# Interface review of a minibinder for a Peptoniphilus cupin domain protein

Target, a cupin domain protein from Peptoniphilus: MNPLFKGGDVATLKELITYEADTVAKKEIASNAGMKLILMAFDTGEKLSPHRAPANAILTILEGEGKVDYEGDAHELKAGDMIYFEEGGLHSVEAKGKMKMALMLMA

Starting minibinder: SLNEPEPDDSPLERELKARRRGVFAVLLGLALEYIDAMSKADNPENAGHAREVKARVDRLLAIVRPLDPLIRRAARRRERAAQ

Co-folded model of the target and the binder:
């Protein structure tokens, strides 16, 4: 276990990760045997190619906007929106401009 | 729950759930590497690695997927035996 936080710590998620030019920056900020919380920061137009969710997951937009395809349906998401993925669900993510998101994976 | 043990689980349910938990622990351990590979998959220099990591994850998902109906069947058998 590699904890970044102690009990009672307060963090603003979008401030924990910074954009990197021409890529998707990624940072695992919490984990245990049953969950992982990963932050991602997409430079303009960056994306995750289609793939299956390795576990049930909640994707939450922290800032900016993006398009999420899930099992054949396209969704336009903005800050404050979330989408739920079931394990094995086929999805892709594309930033429209710069975008930050949190991904909570759950067994 | 398909993952967490319940007090009234049968021995078969306990075994199948434990197997499912084990596979998902491995999947969660691969999560960051998998996401990184998928973020780079369109670059030809990364295509081989992305394909390899995806195959590893896909194989693990193929192991876990059949467990769900087996757990549900075991639960239904337990419920019938209690009636």
């Amino acid at each position: 276990m590699n904890p970044l936080f102690k009990g009672g710590d307060v963090a603003t998620l979008k401030e924990l990760i910074t954009y990197e030019a021409d890529t998707v920056a990624k940072k695992e900020i919490a984990s245990n045997a049953g969950m992982k919380l990963i932050l991602m920061a997409f430079d303009t137009g960056e994306k995750l190619s289609p793939h299956r969710a390795p576990a049930n997951a909640i994707l939450t937009i922290l800032e900016g906007e993006g398009k999420v395809d899930y099992e054949g349906d396209a969704h336009e998401l903005k800050a404050g929106d979330m989408i739920y993925f079931e394990e094995g669900g086929l999805h892709s993510v594309e930033a429209k401009g710069k975008m930050k998101m949190a991904l909570m994976l759950m067994a | 729950s398909l993952n967490e043990p319940e007090p009234d689980d049968s021995p078969l349910e306990r075994e199948l759930k434990a197997r499912r938990r084990g596979v998902f622990a491995v999947l969660l351990g691969l999560a960051l590497e998998y996401i990184d590979a998928m973020s780079k998959a369109d670059n030809p220099e990364n295509a081989g690695h992305a394909r390899e990591v995806k195959a590893r994850v896909d194989r693990l998902l193929a192991i876990v997927r059949p467990l769900d109906p087996l757990i549900r069947r075991a639960a239904r058998r337990r419920e019938r035996a209690a009636q």

Nothing here is measured: the structures and the effects on binding all come from computational prediction.

## Helix 1 and its surroundings

Trial 1, F24N/L28I, gives a much poorer predicted binder than the starting design, which remains the baseline. On binder helix 1, Phe24 rests against target Ala55, Glu87 and Ala107, and Leu28 against target Gly34 and Leu105. The variant cannot be placed reliably on the target. Losing an aromatic ring while reshaping a nearby aliphatic side chain may loosen this patch, but the two effects cannot be separated.

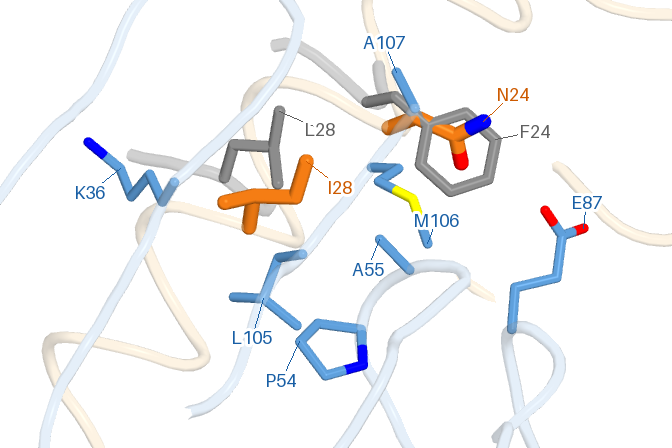
F24N/L28I overlaid on the earlier pose near target Ala55, Glu87, Leu105 and Ala107, with old side chains gray, new ones orange and target residues blue. Each close-up shows one of several predicted models, with close polar atoms joined by dashes; the text goes by what most predictions agree on, which may be fewer bonds.

In trial 2, L32A/D36T is predicted to diminish binding sharply. Binder Leu32 lies against target Lys26 and Ile38, and binder Asp36, one turn along, forms a salt bridge with the same lysine. No dependable binding mode emerges for the variant, plausibly because the lysine loses both nonpolar cover and a counter-charge.

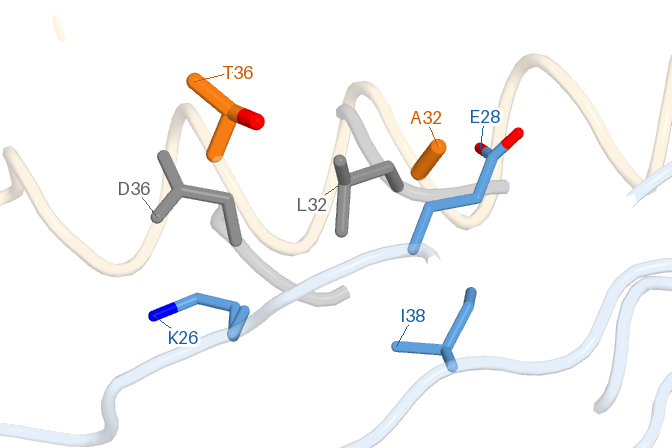
L32A/D36T overlaid on the earlier pose, with target Lys26, Glu28 and Ile38.

Trial 3 introduces A31K/A41S and is computed to be highly unfavorable. Binder Ala31 grazes target Lys36, Ile38 and Leu105, while Ala41, in the loop after helix 1, grazes target Ser49. A long, positive side chain at 31 may fit badly beside two hydrophobic residues and another lysine, although the variant's placement is too uncertain to show this and the serine could also contribute.

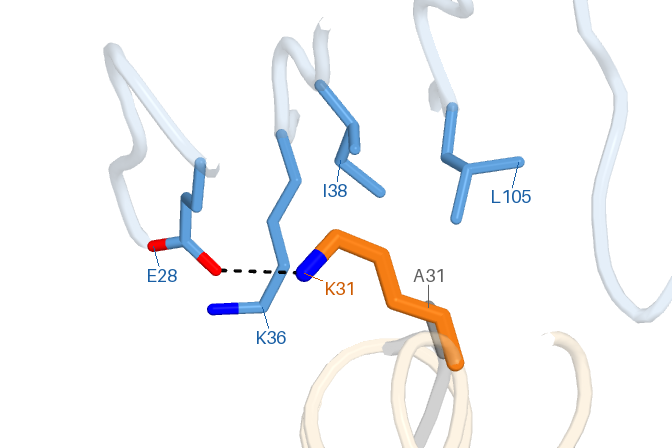
A31K with target Glu28, Lys36, Ile38 and Leu105.

L28V/D58Y, trial 4, is predicted to be strongly deleterious. Valine has less reach than binder Leu28 toward target Gly34 and Leu105, and is less suited to a helix. On helix 2, tyrosine removes a negative charge that was in marginal contact with target Arg52. Either could matter, and there is no trustworthy model of the new contacts.

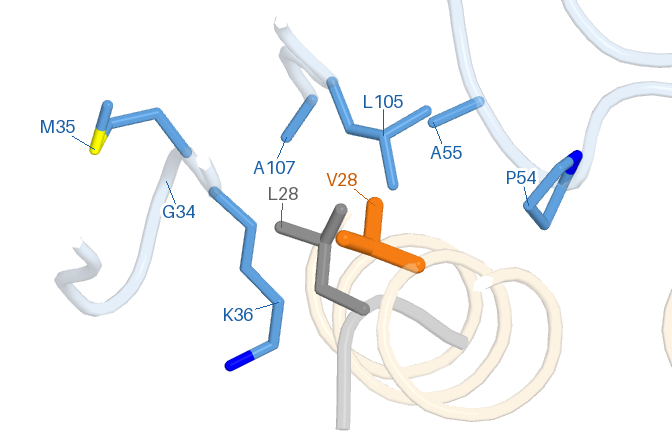
L28V overlaid on the earlier pose, near target Gly34, Met35, Lys36 and Leu105.

Trial 5 makes the single mutation Y34H and yields a far poorer predicted binder. Binder Tyr34 nestles against target His51, Arg52 and Pro54 and hydrogen-bonds to the Arg52 backbone. With histidine, the binder's position becomes uncertain. The shorter side chain probably cannot both cover this surface and reach the backbone.

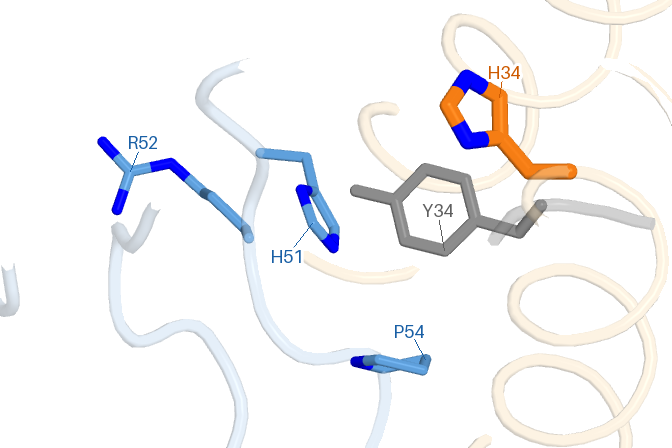
Y34H overlaid on the earlier pose, with target His51, Arg52 and Pro54.

## Helix 2 and the connecting loop

In trial 6, L61F is predicted to boost binding and becomes the baseline. On binder helix 2, Leu61 touches target Pro54, whereas Phe61 lies against target Arg52 and Gly88. A flat ring may suit the arginine's long side chain and the exposed backbone at glycine. Binder Phe24 also trades target Ala55 for Pro54. The gain comes even though binder Tyr34 loses its packing against target Arg52, and binder Asp42 its hydrogen bond to target Ser49.

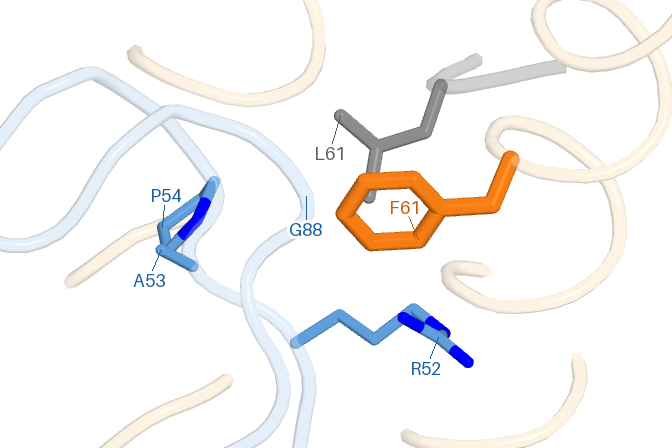
L61F with target Arg52, Ala53, Pro54 and Gly88.

Trial 7, N43R/K54E, is computed to be favorable, and both mutations are carried forward. Neither original residue has a steady target contact. In the binder loop, Arg43 now forms a salt bridge with target Glu46 and a hydrogen bond to the backbone of target Asp22, while Glu54 on helix 2 only brushes target Pro50. Binder Leu28 adds contacts with target Met35 and Ala107, and binder Asp42 settles against target Lys47. The arginine's reach to an acidic patch is the likelier explanation, but it is not tested alone.

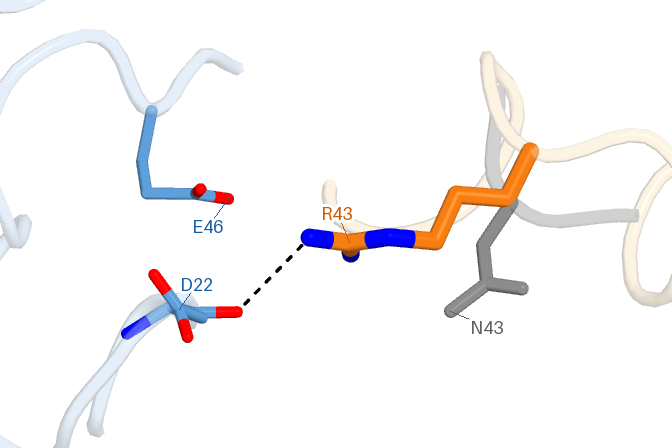
N43R with target Asp22 and Glu46.

## The target surfaces around Leu105 and Lys26

The L28F/D36S variant of trial 8 is a poorer predicted binder than the baseline. Binder Phe28 keeps most of the leucine's partners (target Met35, Lys36, Leu105 and Ala107) but loses Gly34. Binder Ser36 still touches target Lys26 but cannot form the salt bridge. The missing charge pair is a plausible cause, though the bulkier ring may share responsibility.

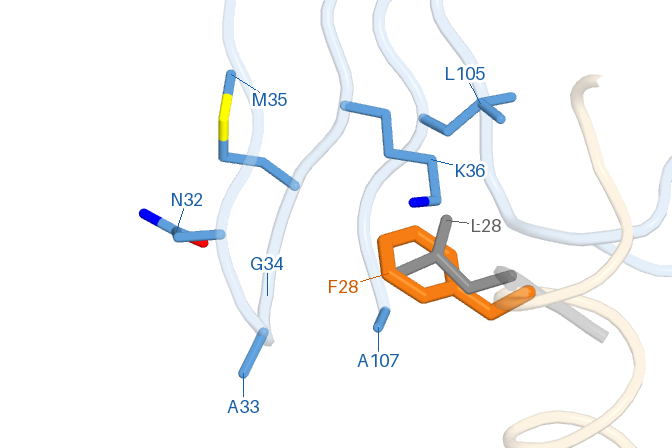
L28F with target Gly34, Met35, Lys36, Leu105 and Ala107.

Trial 9 combines S39F/A41Y, which is predicted to diminish binding greatly. Binder Ser39, at the end of helix 1, touches target Val24 and hydrogen-bonds to Lys26. Phenylalanine contacts target Thr23 and Val24 but gives up that bond, and binder Tyr41 finds no steady partner. Binder Ile35 also loses target Lys26, and binder Leu28 loses target Met35 and Ala107, suggesting that the added bulk shifts the helix.

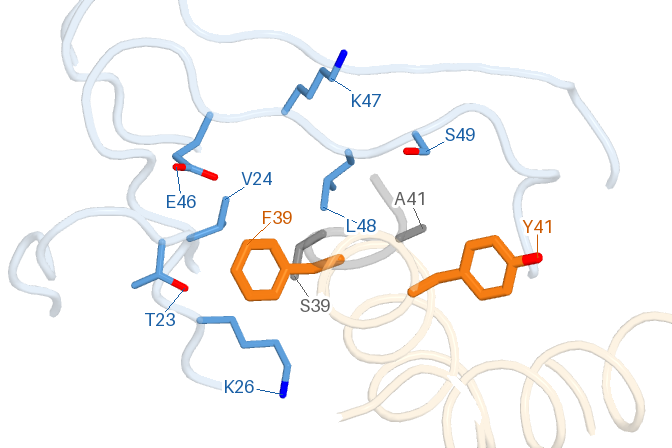
S39F/A41Y with target Thr23, Val24, Lys26 and Ser49.

D36W, alone in trial 10, is computed to be very unfavorable. Tryptophan stays against target Lys26, but the salt bridge disappears, as does packing between binder Leu28 and target Ala107 and between binder Asp42 and target Lys47. New contacts from binder Leu32 and Lys40 to target Glu28 and Thr23, respectively, do not compensate. The lysine appears to prefer a compact acidic partner to a large ring.

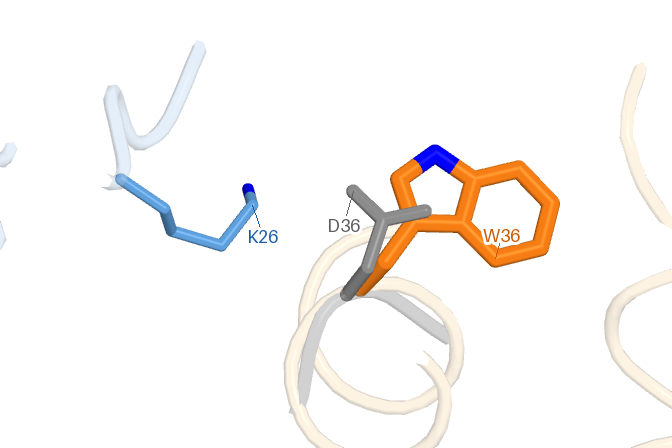
D36W beside target Lys26.

In trial 11, L28A is predicted to be deleterious. Binder Leu28 spans target Gly34, Met35, Lys36, Leu105 and Ala107, whereas alanine only skims target Lys36, Pro54 and Ala55. This single mutation isolates the position, and suggests that a methyl group is too small to fill the largely nonpolar site.

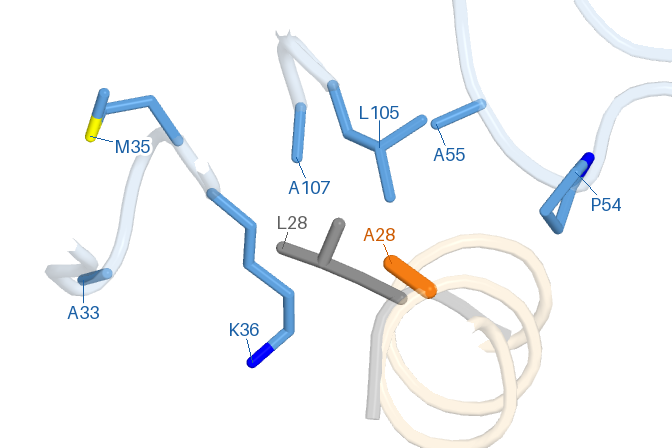
L28A with target Met35, Lys36, Pro54, Ala55, Leu105 and Ala107.

## The target surface around Pro54

Trial 12, Y34K/F61M, produces a poorer predicted binder. Binder Lys34 preserves the contact with target His51 and the hydrogen bond to the Arg52 backbone, but loses Pro54. Binder Met61 contacts target Ala53 and Pro54 in place of Arg52 and Gly88. The salt bridge from binder Arg20 to target Glu87 also goes, along with the contact from binder Leu27 to target Pro54. Flexible chains may cover this surface less well than rings, while the retained hydrogen bond may explain why the penalty is milder than for Y34H.

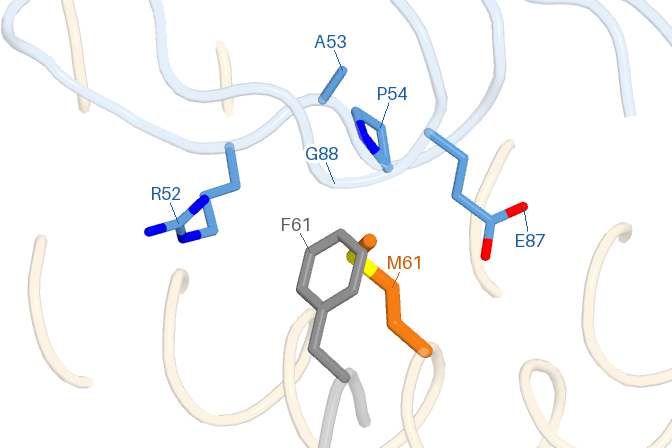
F61M with target Arg52, Ala53, Pro54, Glu87 and Gly88.

For trial 13, L28I/F61L is predicted to be about neutral, and the baseline is unchanged. Binder Ile28 covers nearly the same site as leucine, exchanging target Gly34 for Ala55. Binder Leu61 makes only glancing contacts, but binder Phe24 picks up target Ala55 and Ala107, and binder Tyr34 regains its packing against target Arg52. These gains may offset the lost ring. Isoleucine is thus tolerated at 28 in this setting.

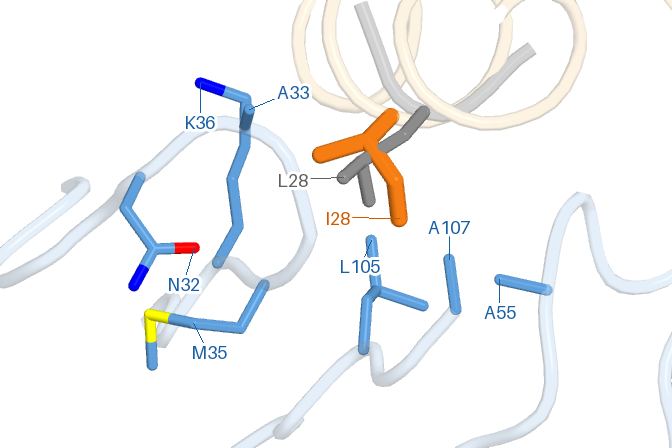
L28I with target Met35, Lys36, Ala55, Leu105 and Ala107.

## The edges of the interface

S39D/R43V, trial 14, is computed to be strongly unfavorable. Binder Asp39 gains a salt bridge with target Lys26 and a hydrogen bond to Thr23, but sits close to the like charge of target Glu46. Binder Val43 loses the arginine's links to target Asp22 and Glu46, and the backbone hydrogen bond between binder Met38 and target Ser49 disappears. Adding an acid near that glutamate while removing its positive partner probably outweighs the new bonds.

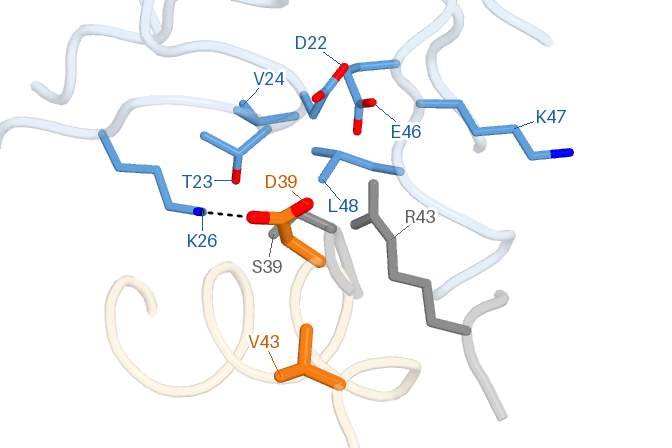
S39D/R43V with target Asp22, Thr23, Lys26 and Glu46.

Trial 15, F24N/N46Y, gives a better predicted binder, which becomes the baseline. Binder Phe24 rests against target Glu87, whereas Asn24 only brushes target Glu87 and Ala107. Binder position 46, on helix 2, has no steady target contact before or after. The contacts do not explain the gain. F24N also appears in the much poorer predicted binder of trial 1, so the accompanying mutations evidently matter.

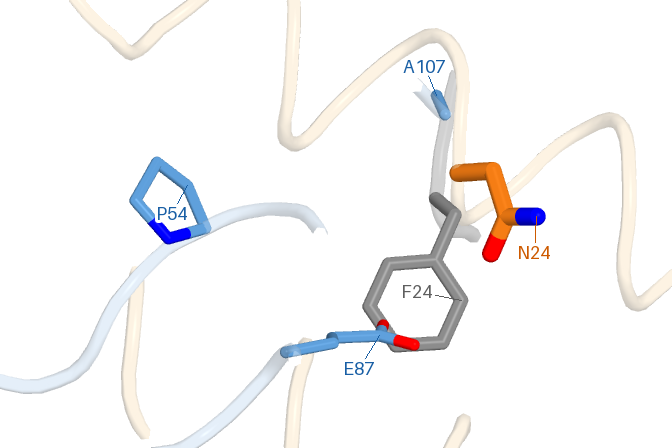
F24N with target Pro54, Glu87 and Ala107.

## The middle and end of helix 1

In trial 16, G29Y/I35W is predicted to be severely deleterious. Binder Tyr29, like the glycine, hardly meets target Lys36. Binder Ile35 fits against target Lys26, Met40 and Leu48. Tryptophan keeps target Met40 but otherwise turns to Ile38, His51, Pro54, Leu103 and Leu105, hydrogen-bonding to the histidine. Meanwhile binder Tyr34 loses target Pro54, and binder Leu28 loses target Ala107. The large ring may gain its contacts at its neighbors' expense, though a cost from G29Y cannot be excluded.

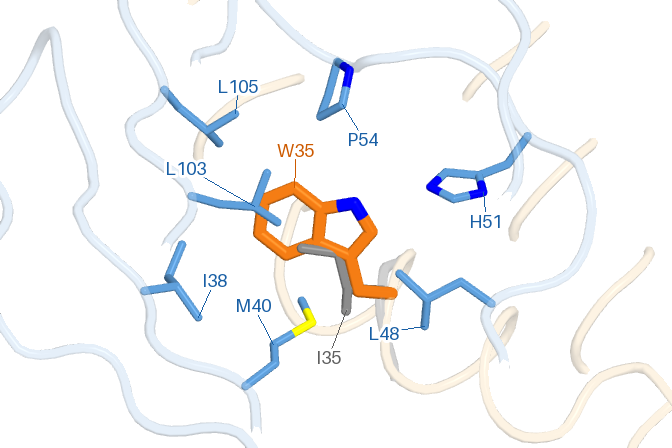
I35W with target Ile38, Met40, Leu48, His51, Pro54, Leu103 and Leu105.

Trial 17 makes D36N/S39R and is predicted to diminish binding substantially. Binder Asn36 holds target Lys26 with a hydrogen bond in place of the salt bridge. Binder Arg39 hydrogen-bonds to target Thr23 but brings a positive charge close to that lysine, and binder Arg43 loses its bond to the backbone of target Asp22. Exchanging attraction for repulsion around target Lys26 is the likely cost.

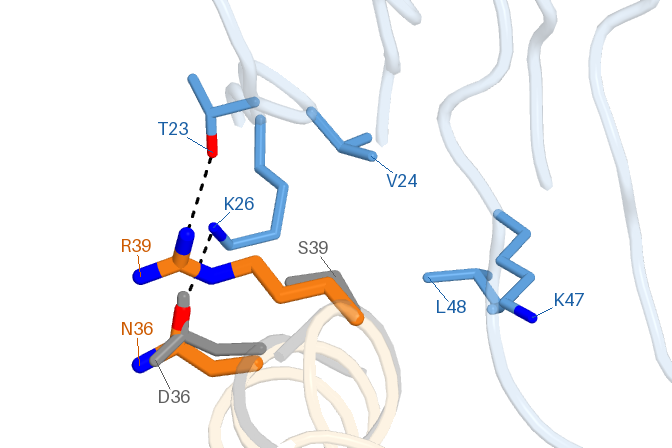
D36N/S39R with target Thr23, Val24, Lys26, Lys47 and Leu48.

## The interface as a whole

The best design is the baseline set in trial 15. It carries F24N/N43R/N46Y/K54E/L61F and is a far better predicted binder than the start, with a confidently modelled interface.

Final sequence: SLNEPEPDDSPLERELKARRRGVNAVLLGLALEYIDAMSKADRPEYAGHAREVEARVDRLFAIVRPLDPLIRRAARRRERAAQ

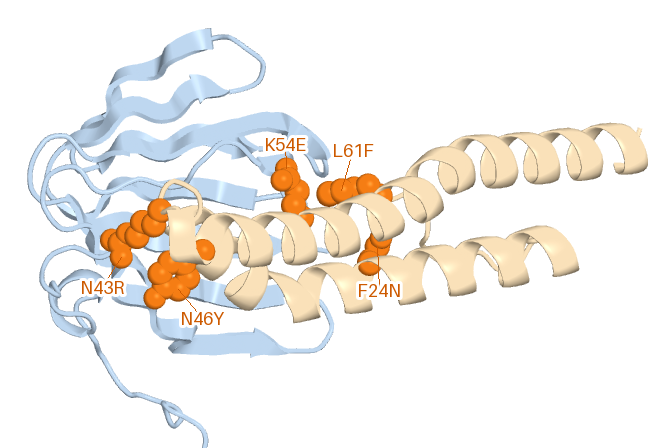
The whole final complex, with the target pale blue, the binder pale orange and side chains that differ from the start as orange spheres.

The predictions favor a binder whose first helix presents medium-sized aliphatic side chains: Leu28 for the target surface from Gly34 to Lys36 plus Leu105 and Ala107, Leu32 for target Ile38, and Ile35 for target Lys26, Met40 and Leu48. Beside them, they favor tyrosine at binder position 34, covering target His51 and Pro54 and bonding to the Arg52 backbone, and phenylalanine at 61, against target Arg52 and Gly88.

Around this core, the predictions favor complementary charges. Target Lys26 is best served by binder Asp36 together with the small, polar Ser39. Binder Arg20, Asp42 and Arg43 pair with target Glu87, Lys47 and Glu46, respectively, and binder Met38 makes a backbone hydrogen bond to target Ser49.

The clearest things to avoid, each predicted to be deleterious alone, are alanine at binder position 28, histidine at 34 and tryptophan at 36. Paired mutations also argue, less directly, against neutralizing Asp36, placing lysine at 31 or tryptophan at 35, and adding bulk or charge at 39.